Mutating an antibody Fv against a DUF721 domain-containing protein

The target was a DUF721 domain-containing protein from a Candidatus Saccharibacteria bacterium: MQSLQDIMGNRNFDEPVEVTVIKDFVRKQFQMDVGVYLQTHSITITTPSSGLAGSLRPLLHKLKKELKTEKKLFIRIG

The starting Fv, with each chain numbered sequentially, was: VH: EVQLVESGGGLVQPGGSLRLSCAASGFTLRDYTMHWVRQAPGKGLEWVASINVKSDWFYYADSVKGRFTISADTSKNTAYLQMNSLRAEDTAVYYCARQEKGSFAYWGQGTLVTVSS VL: DIQMTQSPSSLSASVGDRVTITCRASQRDTRNLRVAWYQQKPGKAPKLLIYSDDKLQSGVPSRFSGSRSGTDFTLTISSLQPEDFATYYCQQIGRTSPITFGQGTKVEIK

Predicted complex (target, then binder):
């Protein structure tokens, strides 16, 4: 049985929270994966799918609320 | 044995470009968060960029945004830092490091980048 | 962004002295913040001493310890040895902030 401390420690430090929230959001809504580029004042979500990019764009306001962030959100195909 | 070996440093003029390499051995690079950290002569440590190939995310310090690109080639077990539009303040020893339990337990020996006329 | 203000910037000490170095986080809520401590000698890469605030890295002597109180994070060397004269850096890794380092503390022989 894995210790609870190992599980919590690993999750707490291995991934920026923005990455977790974005990937969970896209997976729940579209069952797809995206890439994430983080910078101090912006976040760019990347996908090779123009269909996903188009479907995600009108939802960015909802995603920004879930992130609780002041960073600007962008989508890039590629 | 975990090893990280940086290469690609050298002397370059302002506005120039360099690509640094971090060759990893003893572990599979795609499974770990990898970092570039730099240290200007006589100065402290500055985090530059991070990559996690498996989880497909990238993070950049504000000081290098738009100029530097972190990447990896998993077939070569190597991370890269593409540095464009270099400035004098980019002069530093550049280290790569592997994250473990939130900290940088493994470091390379560094490669020197000098940006000078 | 979370700034880590490290103090003192330098200190002189003798072998056997107890040495304390402090980093203060600029953010009051530190629940998602952890601190690591590194030792660096001239011409060498940093060496991890303490991770996750107070956990000793494998192979590091037990005279090194870490602690936290509020926004203050402390590295203590209980009995300074000749090989401990070096520069020490704190580092924070916060899930909501870029990674930042303190500016360093140089420990010199008195």
């Amino acid at each position: 049985m894995q210790s609870l401390q190992d599980i919590m420690g690993n999750r707490n430090f291995d991934e920026p929270v923005e990455v977790t929230v974005i990937k969970d959001f896209v997976r729940k809504q579209f069952q797809m994966d995206v890439g994430v580029y983080l910078q101090t004042h912006s976040i760019t979500i990347t996908t090779p799918s123009s269909g996903l990019a188009g479907s995600l764009r009108p939802l960015l306001h909802k995603l920004k609320k879930e992130l609780k962030t002041e960073k600007k959100l962008f989508i890039r195909i590629g | 044995e975990v090893q990280l070996v940086e290469s690609g440093g050298g002397l370059v003029q302002p506005g120039g470009s360099l690509r640094l390499s971090c060759a990893a051995s003893g572990f599979t690079l795609r499974d770990y968060t990898m970092h570039w950290v730099r240290q200007a002569p006589g100065k402290g440590l500055e985090w530059v960029a991070s990559i996690n190939v498996k989880s497909d995310w990238f993070y950049y310090a504000d000081s290098v945004k738009g100029r530097f690109t972190i990447s990896a080639d998993t077939s070569k077990n190597t991370a890269y830092l593409q540095m464009n539009s270099l400035r004098a303040e980019d002069t530093a020893v550049y280290y790569c490091a592997r994250q473990e339990k939130g900290s940088f337990a493994y470091w390379g020996q560094g490669t020197l980048v000098t940006v000078s006329s | 962004d979370i700034q880590m203000t490290q103090s003192p910037s330098s200190l002189s000490a003798s072998v056997g002295d107890r040495v304390t170095i402090t980093c203060r986080a600029s953010q009051r809520d530190t629940r998602n913040l952890r601190v690591a401590w590194y030792q660096q000698k001239p011409g060498k890469a940093p060496k991890l001493l303490i991770y996750s605030d107070d956990k000793l890295q494998s192979g590091v002597p037990s005279r090194f310890s870490g602690s936290r109180s509020g926004t203050d994070f402390t590295l203590t060397i209980s009995s300074l040895q000749p090989e401990d004269f070096a520069t020490y850096y704190c580092q924070q890794i916060g899930r909501t902030s870029p990674i930042t380092f303190g500016q360093g503390t140089k420990v010199e022989i008195k």

All structures and changes in binding were predicted, not measured.

When heavy Tyr59→Leu was introduced into the starting design, predicted binding was greatly weakened. This CDR-H2 tyrosine had rested against target Pro16 and Leu38, whereas leucine reached only Leu38. Light Arg95 also lost its hydrogen bond to the backbone of target Glu15. The shorter side chain apparently could not span the patch.

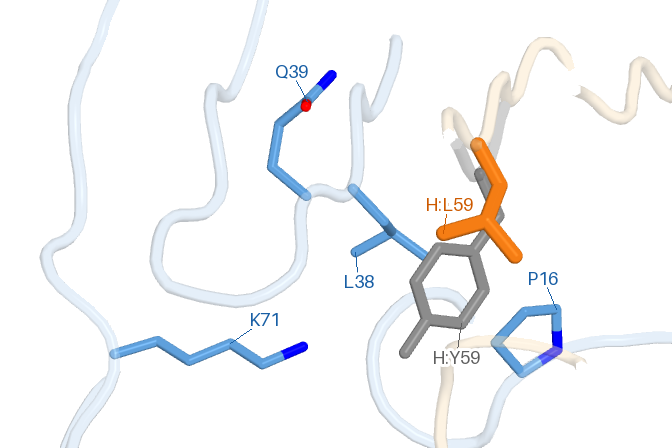
Heavy Tyr59→Leu near target Pro16 and Leu38, with the old side chain gray, the new one orange and target residues blue. The close-ups each come from a single predicted structure, whose polar contacts are dashed; the text goes by what most predictions agree on, which may be fewer bonds.

Light Ser52→Ala left predicted binding about the same. Neither residue made a steady target contact from this CDR-L2 position. Heavy Thr33 gained a hydrogen bond to the backbone of target Asp14, without evident benefit, and the starting design was retained.

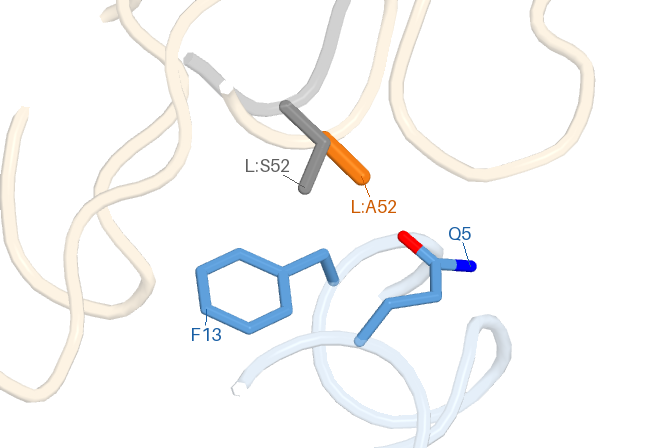
Light Ser52→Ala with target Gln5 and Phe13.

When heavy Trp57→Ile was modeled, the complex was severely destabilized. The CDR-H2 tryptophan had covered target Glu15, Pro16, Val19 and Val36, bridging a loop, a helix and a strand. The variant could not be placed reliably on the target, suggesting that a small hydrophobic side chain could not replace the broad indole ring.

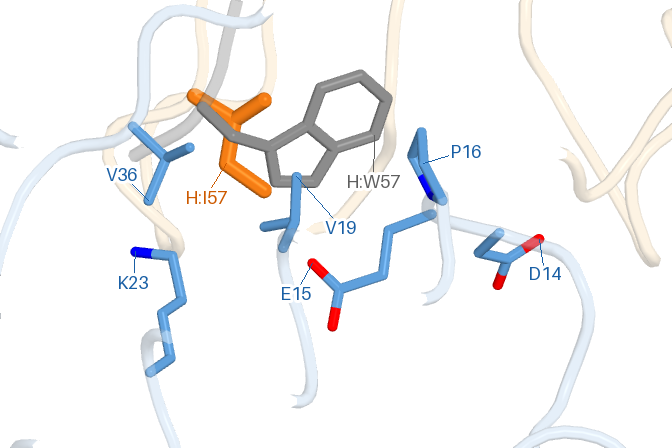
Heavy Trp57→Ile with target Glu15, Pro16, Val19 and Val36.

Our calculations indicated that heavy Ser55→Thr together with light Arg95→Ile strongly disfavored complex formation. Heavy Ser55 had hydrogen-bonded through its backbone to target Lys23. Light Arg95, in CDR-L3, had made hydrogen bonds to target Thr20 and the backbones of Glu15 and Val17, despite lying near the like-charged target Arg11. The variant had no dependable bound structure. Losing arginine's polar side chain may have mattered, but the two mutations were not separated.

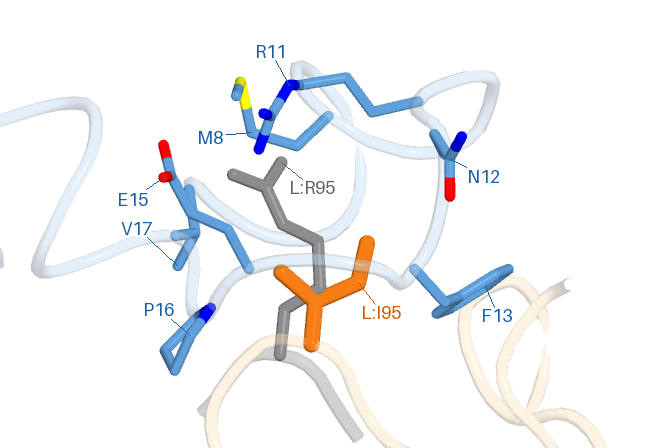
Light Arg95→Ile with target Arg11, Glu15 and Val17.

When heavy Tyr59→Phe and light Ser52→Lys were introduced into the starting design, predicted binding fell sharply. Phenylalanine, like leucine, kept target Leu38 but lost Pro16, while light position 52 still made no lasting contact. This hinted that tyrosine's hydroxyl helped position the ring, although an effect of the lysine could not be excluded.

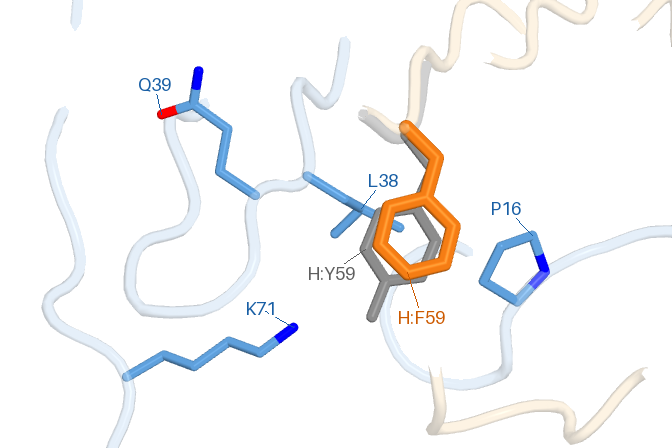
Heavy Tyr59→Phe with target Pro16, Leu38 and Lys71.

Heavy Asp56→Asn combined with heavy Phe58→Trp strengthened predicted binding. Here CDR-H2 paired with a target strand through backbone hydrogen bonds, heavy position 56 with target Val36 and heavy position 58 with target Val36 and Leu38. These bonds persisted, and asparagine lay against target Gly35 as aspartate had. Where phenylalanine had packed only against target Tyr37, tryptophan also reached Gly35 and Val36. The larger ring plausibly helped, but this step alone could not divide the credit. The double mutant became the best design so far.

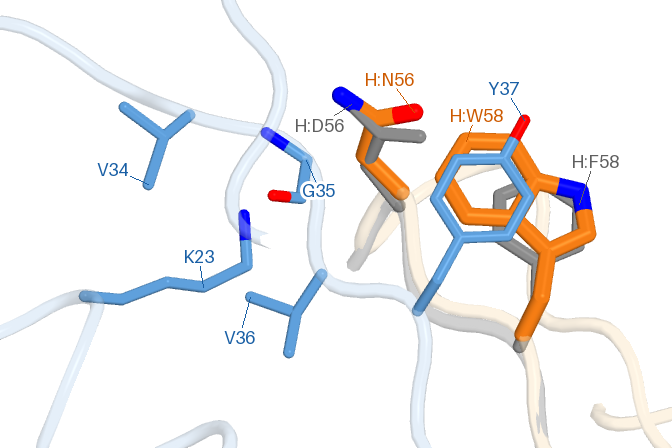
Heavy Asp56→Asn and Phe58→Trp with target Gly35, Val36 and Tyr37.

When heavy Asp31→Ser was modeled in this new background, the complex was essentially unaffected. This CDR-H1 position had no steady contact with the target before or after, which probably made its charge unimportant. The mutation was not kept.

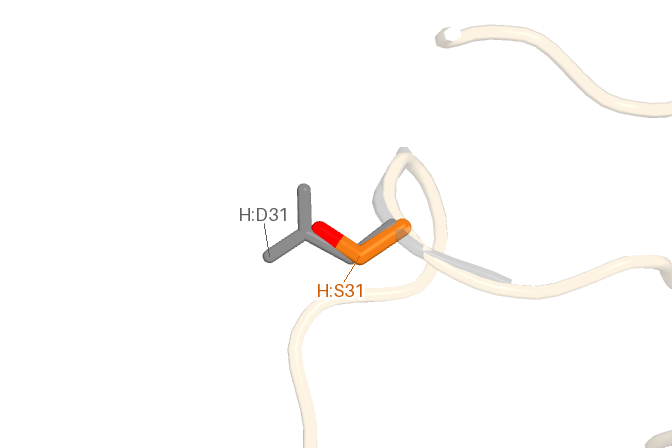
Heavy Asp31→Ser, with no target residue close enough to be drawn.

Our calculations indicated that heavy Ser55→Ala was roughly neutral toward complex formation. The hydrogen bond to target Lys23 came from the binder's backbone, so alanine made it too. The hydroxyl seemed dispensable, but with nothing gained, serine stayed.

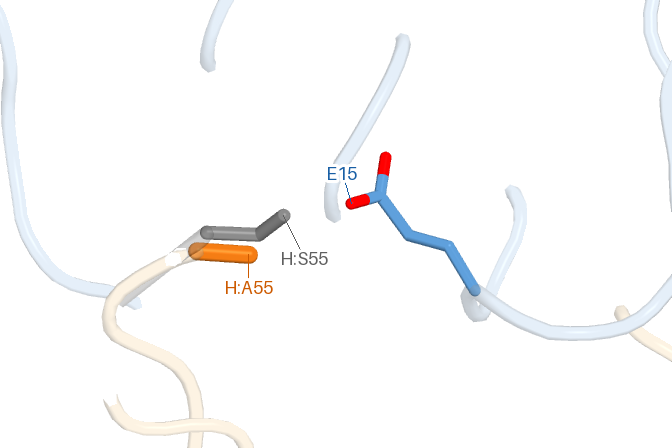
Heavy Ser55→Ala with target Glu15.

When heavy Asn56→Gly was introduced into the best design so far, predicted binding improved. Glycine gave up the packing against target Gly35 but preserved the backbone bond to Val36. Heavy Trp57 regained contact with target Glu15, while heavy Gln99 lost a hydrogen bond to the backbone of target Phe13. Glycine can adopt backbone angles that strain other residues, and may have let the loop settle more easily against the strand. It was carried forward alongside heavy Trp58.

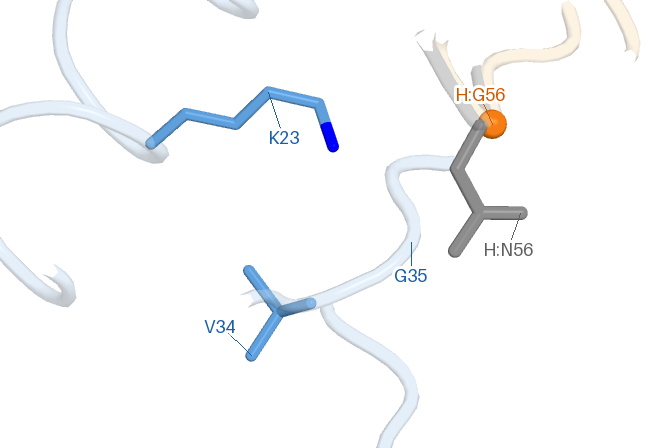
Heavy Asn56→Gly with target Lys23, Val34 and Gly35.

Heavy Trp58→Tyr weakened predicted binding. In this background, both residues packed against target Tyr37 and formed backbone bonds with Val36 and Leu38, so the contacts did not explain the loss. Tyrosine's smaller ring may simply have buried less surface.

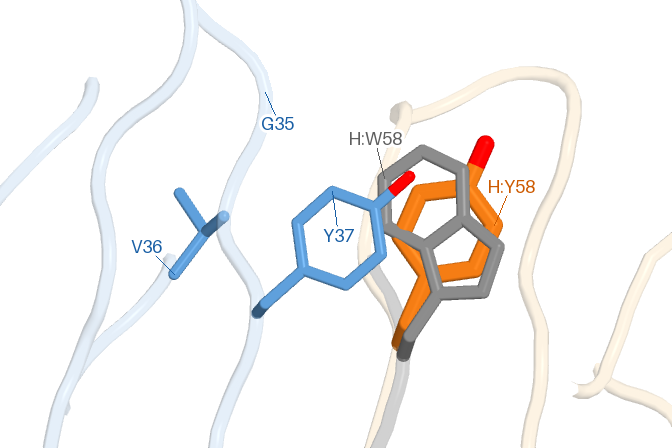
Heavy Trp58→Tyr with target Gly35, Val36 and Tyr37.

When heavy Trp57→Lys was modeled, the complex was greatly destabilized, and no reliable binding arrangement emerged. A flexible, charged chain had replaced the ring that covered target Glu15, Pro16, Val19 and Val36. As with isoleucine, the likely problem was the loss of a wide, flat surface, which any attraction to the glutamate did not offset.

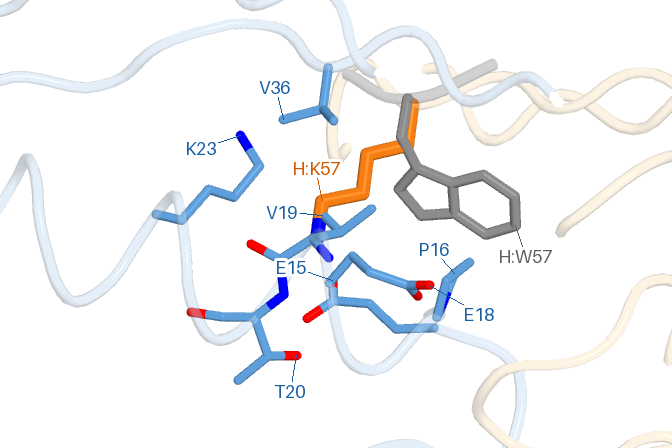
Heavy Trp57→Lys laid onto the earlier design's pose, with target Glu15, Pro16, Val19 and Val36.

Our calculations indicated that heavy Trp58→Phe strongly disfavored complex formation. The backbone pairing and the contact with target Tyr37 survived, although heavy Gln99 in CDR-H3 no longer rested against target Asp14. This reversion isolated tryptophan's contribution, at least alongside heavy Gly56. The predicted order of tryptophan, then tyrosine, then phenylalanine was consistent with a preference for larger aromatic side chains.

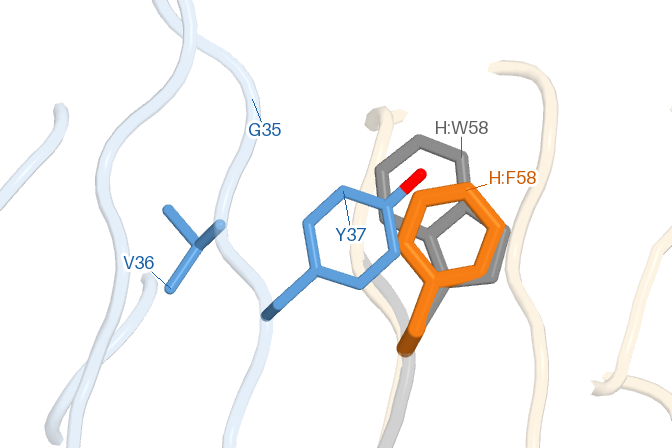
Heavy Trp58→Phe with target Gly35, Val36 and Tyr37.

When heavy Trp58→Tyr and light Ser97→Tyr were introduced together, predicted binding was much weaker. Heavy position 58 kept its contacts. Light Tyr97 reached target Pro16 and hydrogen-bonded to the backbone of Asp14, where serine had made no steady contact. Heavy Tyr59 gained hydrogen bonds to target Glu18 and Lys71, but heavy Trp57 lost its packing against target Val36. The drop exceeded that for heavy Trp58→Tyr alone, so the added bulk may have disturbed packing worth more than the new bonds.

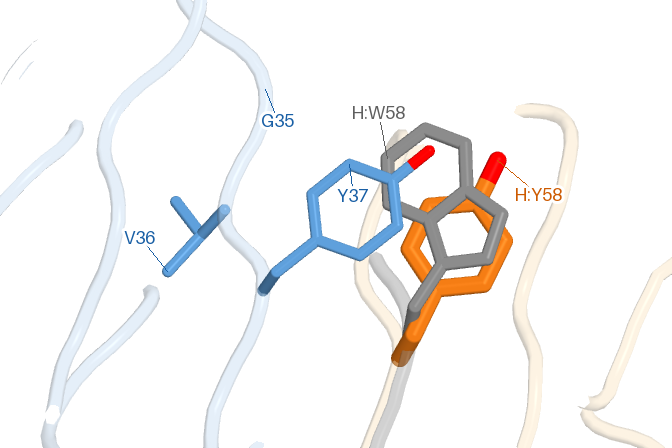
Heavy Trp58→Tyr beside target Gly35, Val36 and Tyr37.

Light Arg95→Trp left predicted binding essentially unchanged. In the best design so far, arginine had hydrogen-bonded to the backbones of target Asn12 and Glu15 and leaned on Phe13. Tryptophan instead lay against target Met8, Arg11 and Val17, keeping the backbone bond with Val17. Elsewhere, heavy Lys65 met target Gln39 and heavy Gln99 bonded to the backbone of target Asp14, while heavy Asp62 lost its hydrogen bond to target Thr40. Gains and losses apparently balanced, and arginine was retained.

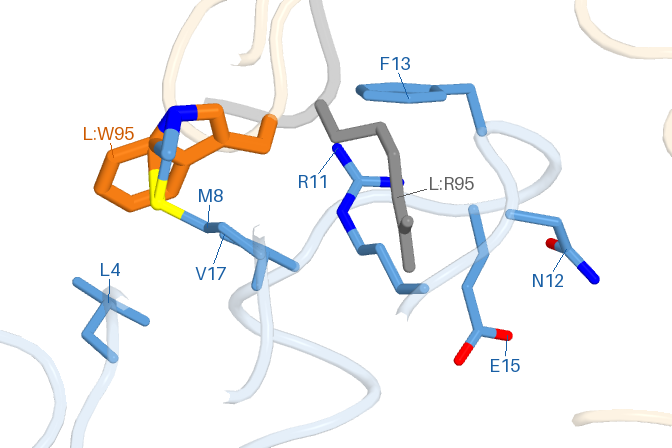
Light Arg95→Trp with target Met8, Arg11, Phe13 and Val17.

When heavy Asp31→Ser and heavy Trp58→Tyr were modeled together, the complex was destabilized. Heavy position 31 still did not engage the target, heavy position 58 kept its partners, and heavy Lys65 gained contact with target Gln39. The result matched the single mutations, pointing to the loss of tryptophan as the cost.

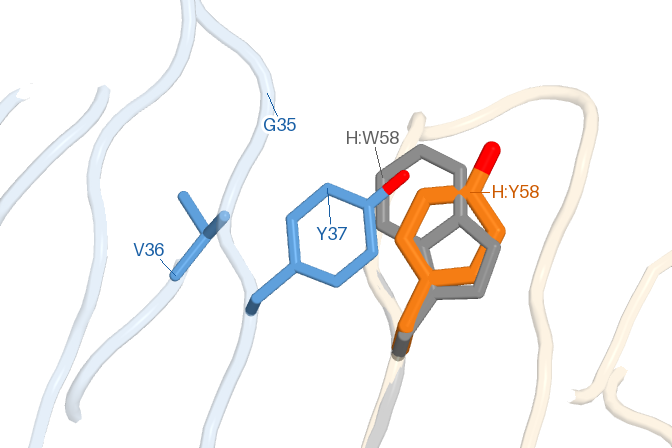
Heavy Trp58→Tyr near target Gly35, Val36 and Tyr37.

Our calculations indicated that heavy Trp58→Tyr with light Gly94→Arg strongly disfavored complex formation. Contacts at heavy position 58 were again preserved. The CDR-L3 glycine had made no steady contact, and arginine only grazed target Phe13. Target Asp14 gained a hydrogen bond from the backbone of heavy Gly102 but lost its packing with heavy Gln99. The contacts did not clearly explain the extra loss, though the loop may have needed glycine's flexibility.

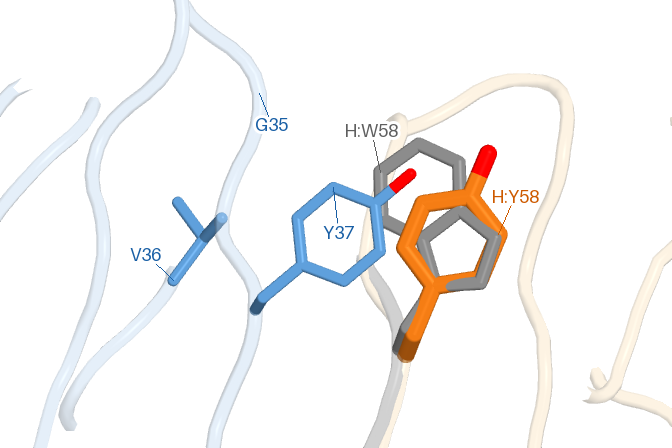
Heavy Trp58→Tyr alongside target Gly35, Val36 and Tyr37.

The best design overall carried heavy Asp56→Gly and heavy Phe58→Trp, had a confidently modeled interface, and was predicted to bind better than the start: VH: EVQLVESGGGLVQPGGSLRLSCAASGFTLRDYTMHWVRQAPGKGLEWVASINVKSGWWYYADSVKGRFTISADTSKNTAYLQMNSLRAEDTAVYYCARQEKGSFAYWGQGTLVTVSS VL: DIQMTQSPSSLSASVGDRVTITCRASQRDTRNLRVAWYQQKPGKAPKLLIYSDDKLQSGVPSRFSGSRSGTDFTLTISSLQPEDFATYYCQQIGRTSPITFGQGTKVEIK

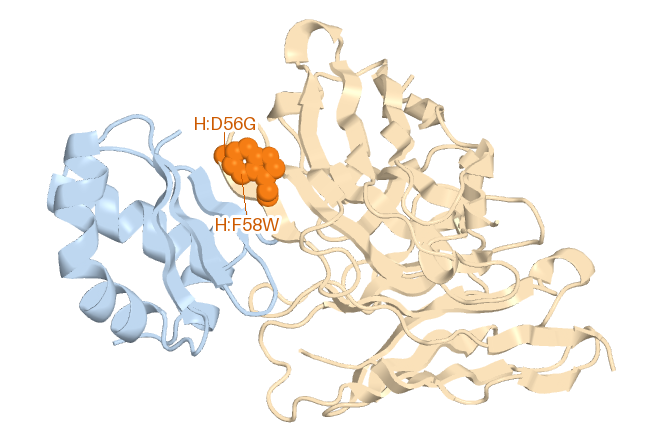
The whole final complex, with the target pale blue, the binder pale orange and the side chains that differ from the start as orange spheres.

Taken together, the predictions favored a binder that paired its backbone, at heavy positions 56, 58 and 60, with the target strand at Val36 and Leu38, and surrounded that pairing with aromatic side chains. They favored tryptophan at heavy 57 over target Glu15, Pro16, Val19 and Val36, tryptophan at heavy 58 against target Tyr37, and tyrosine at heavy 59 across target Pro16 and Leu38. Glycine was the best residue tried at heavy 56. Light position 95 supplied another backbone link, to target Val17, and accepted either arginine or tryptophan.

The predictions argued against shrinking any of the three aromatics and, less certainly because the evidence came from paired mutations, against isoleucine at light 95 or bulky residues at light 94 and 97. Small substitutions at heavy 31, heavy 55 and light 52 made little difference, and additional contacts did not by themselves improve predicted binding.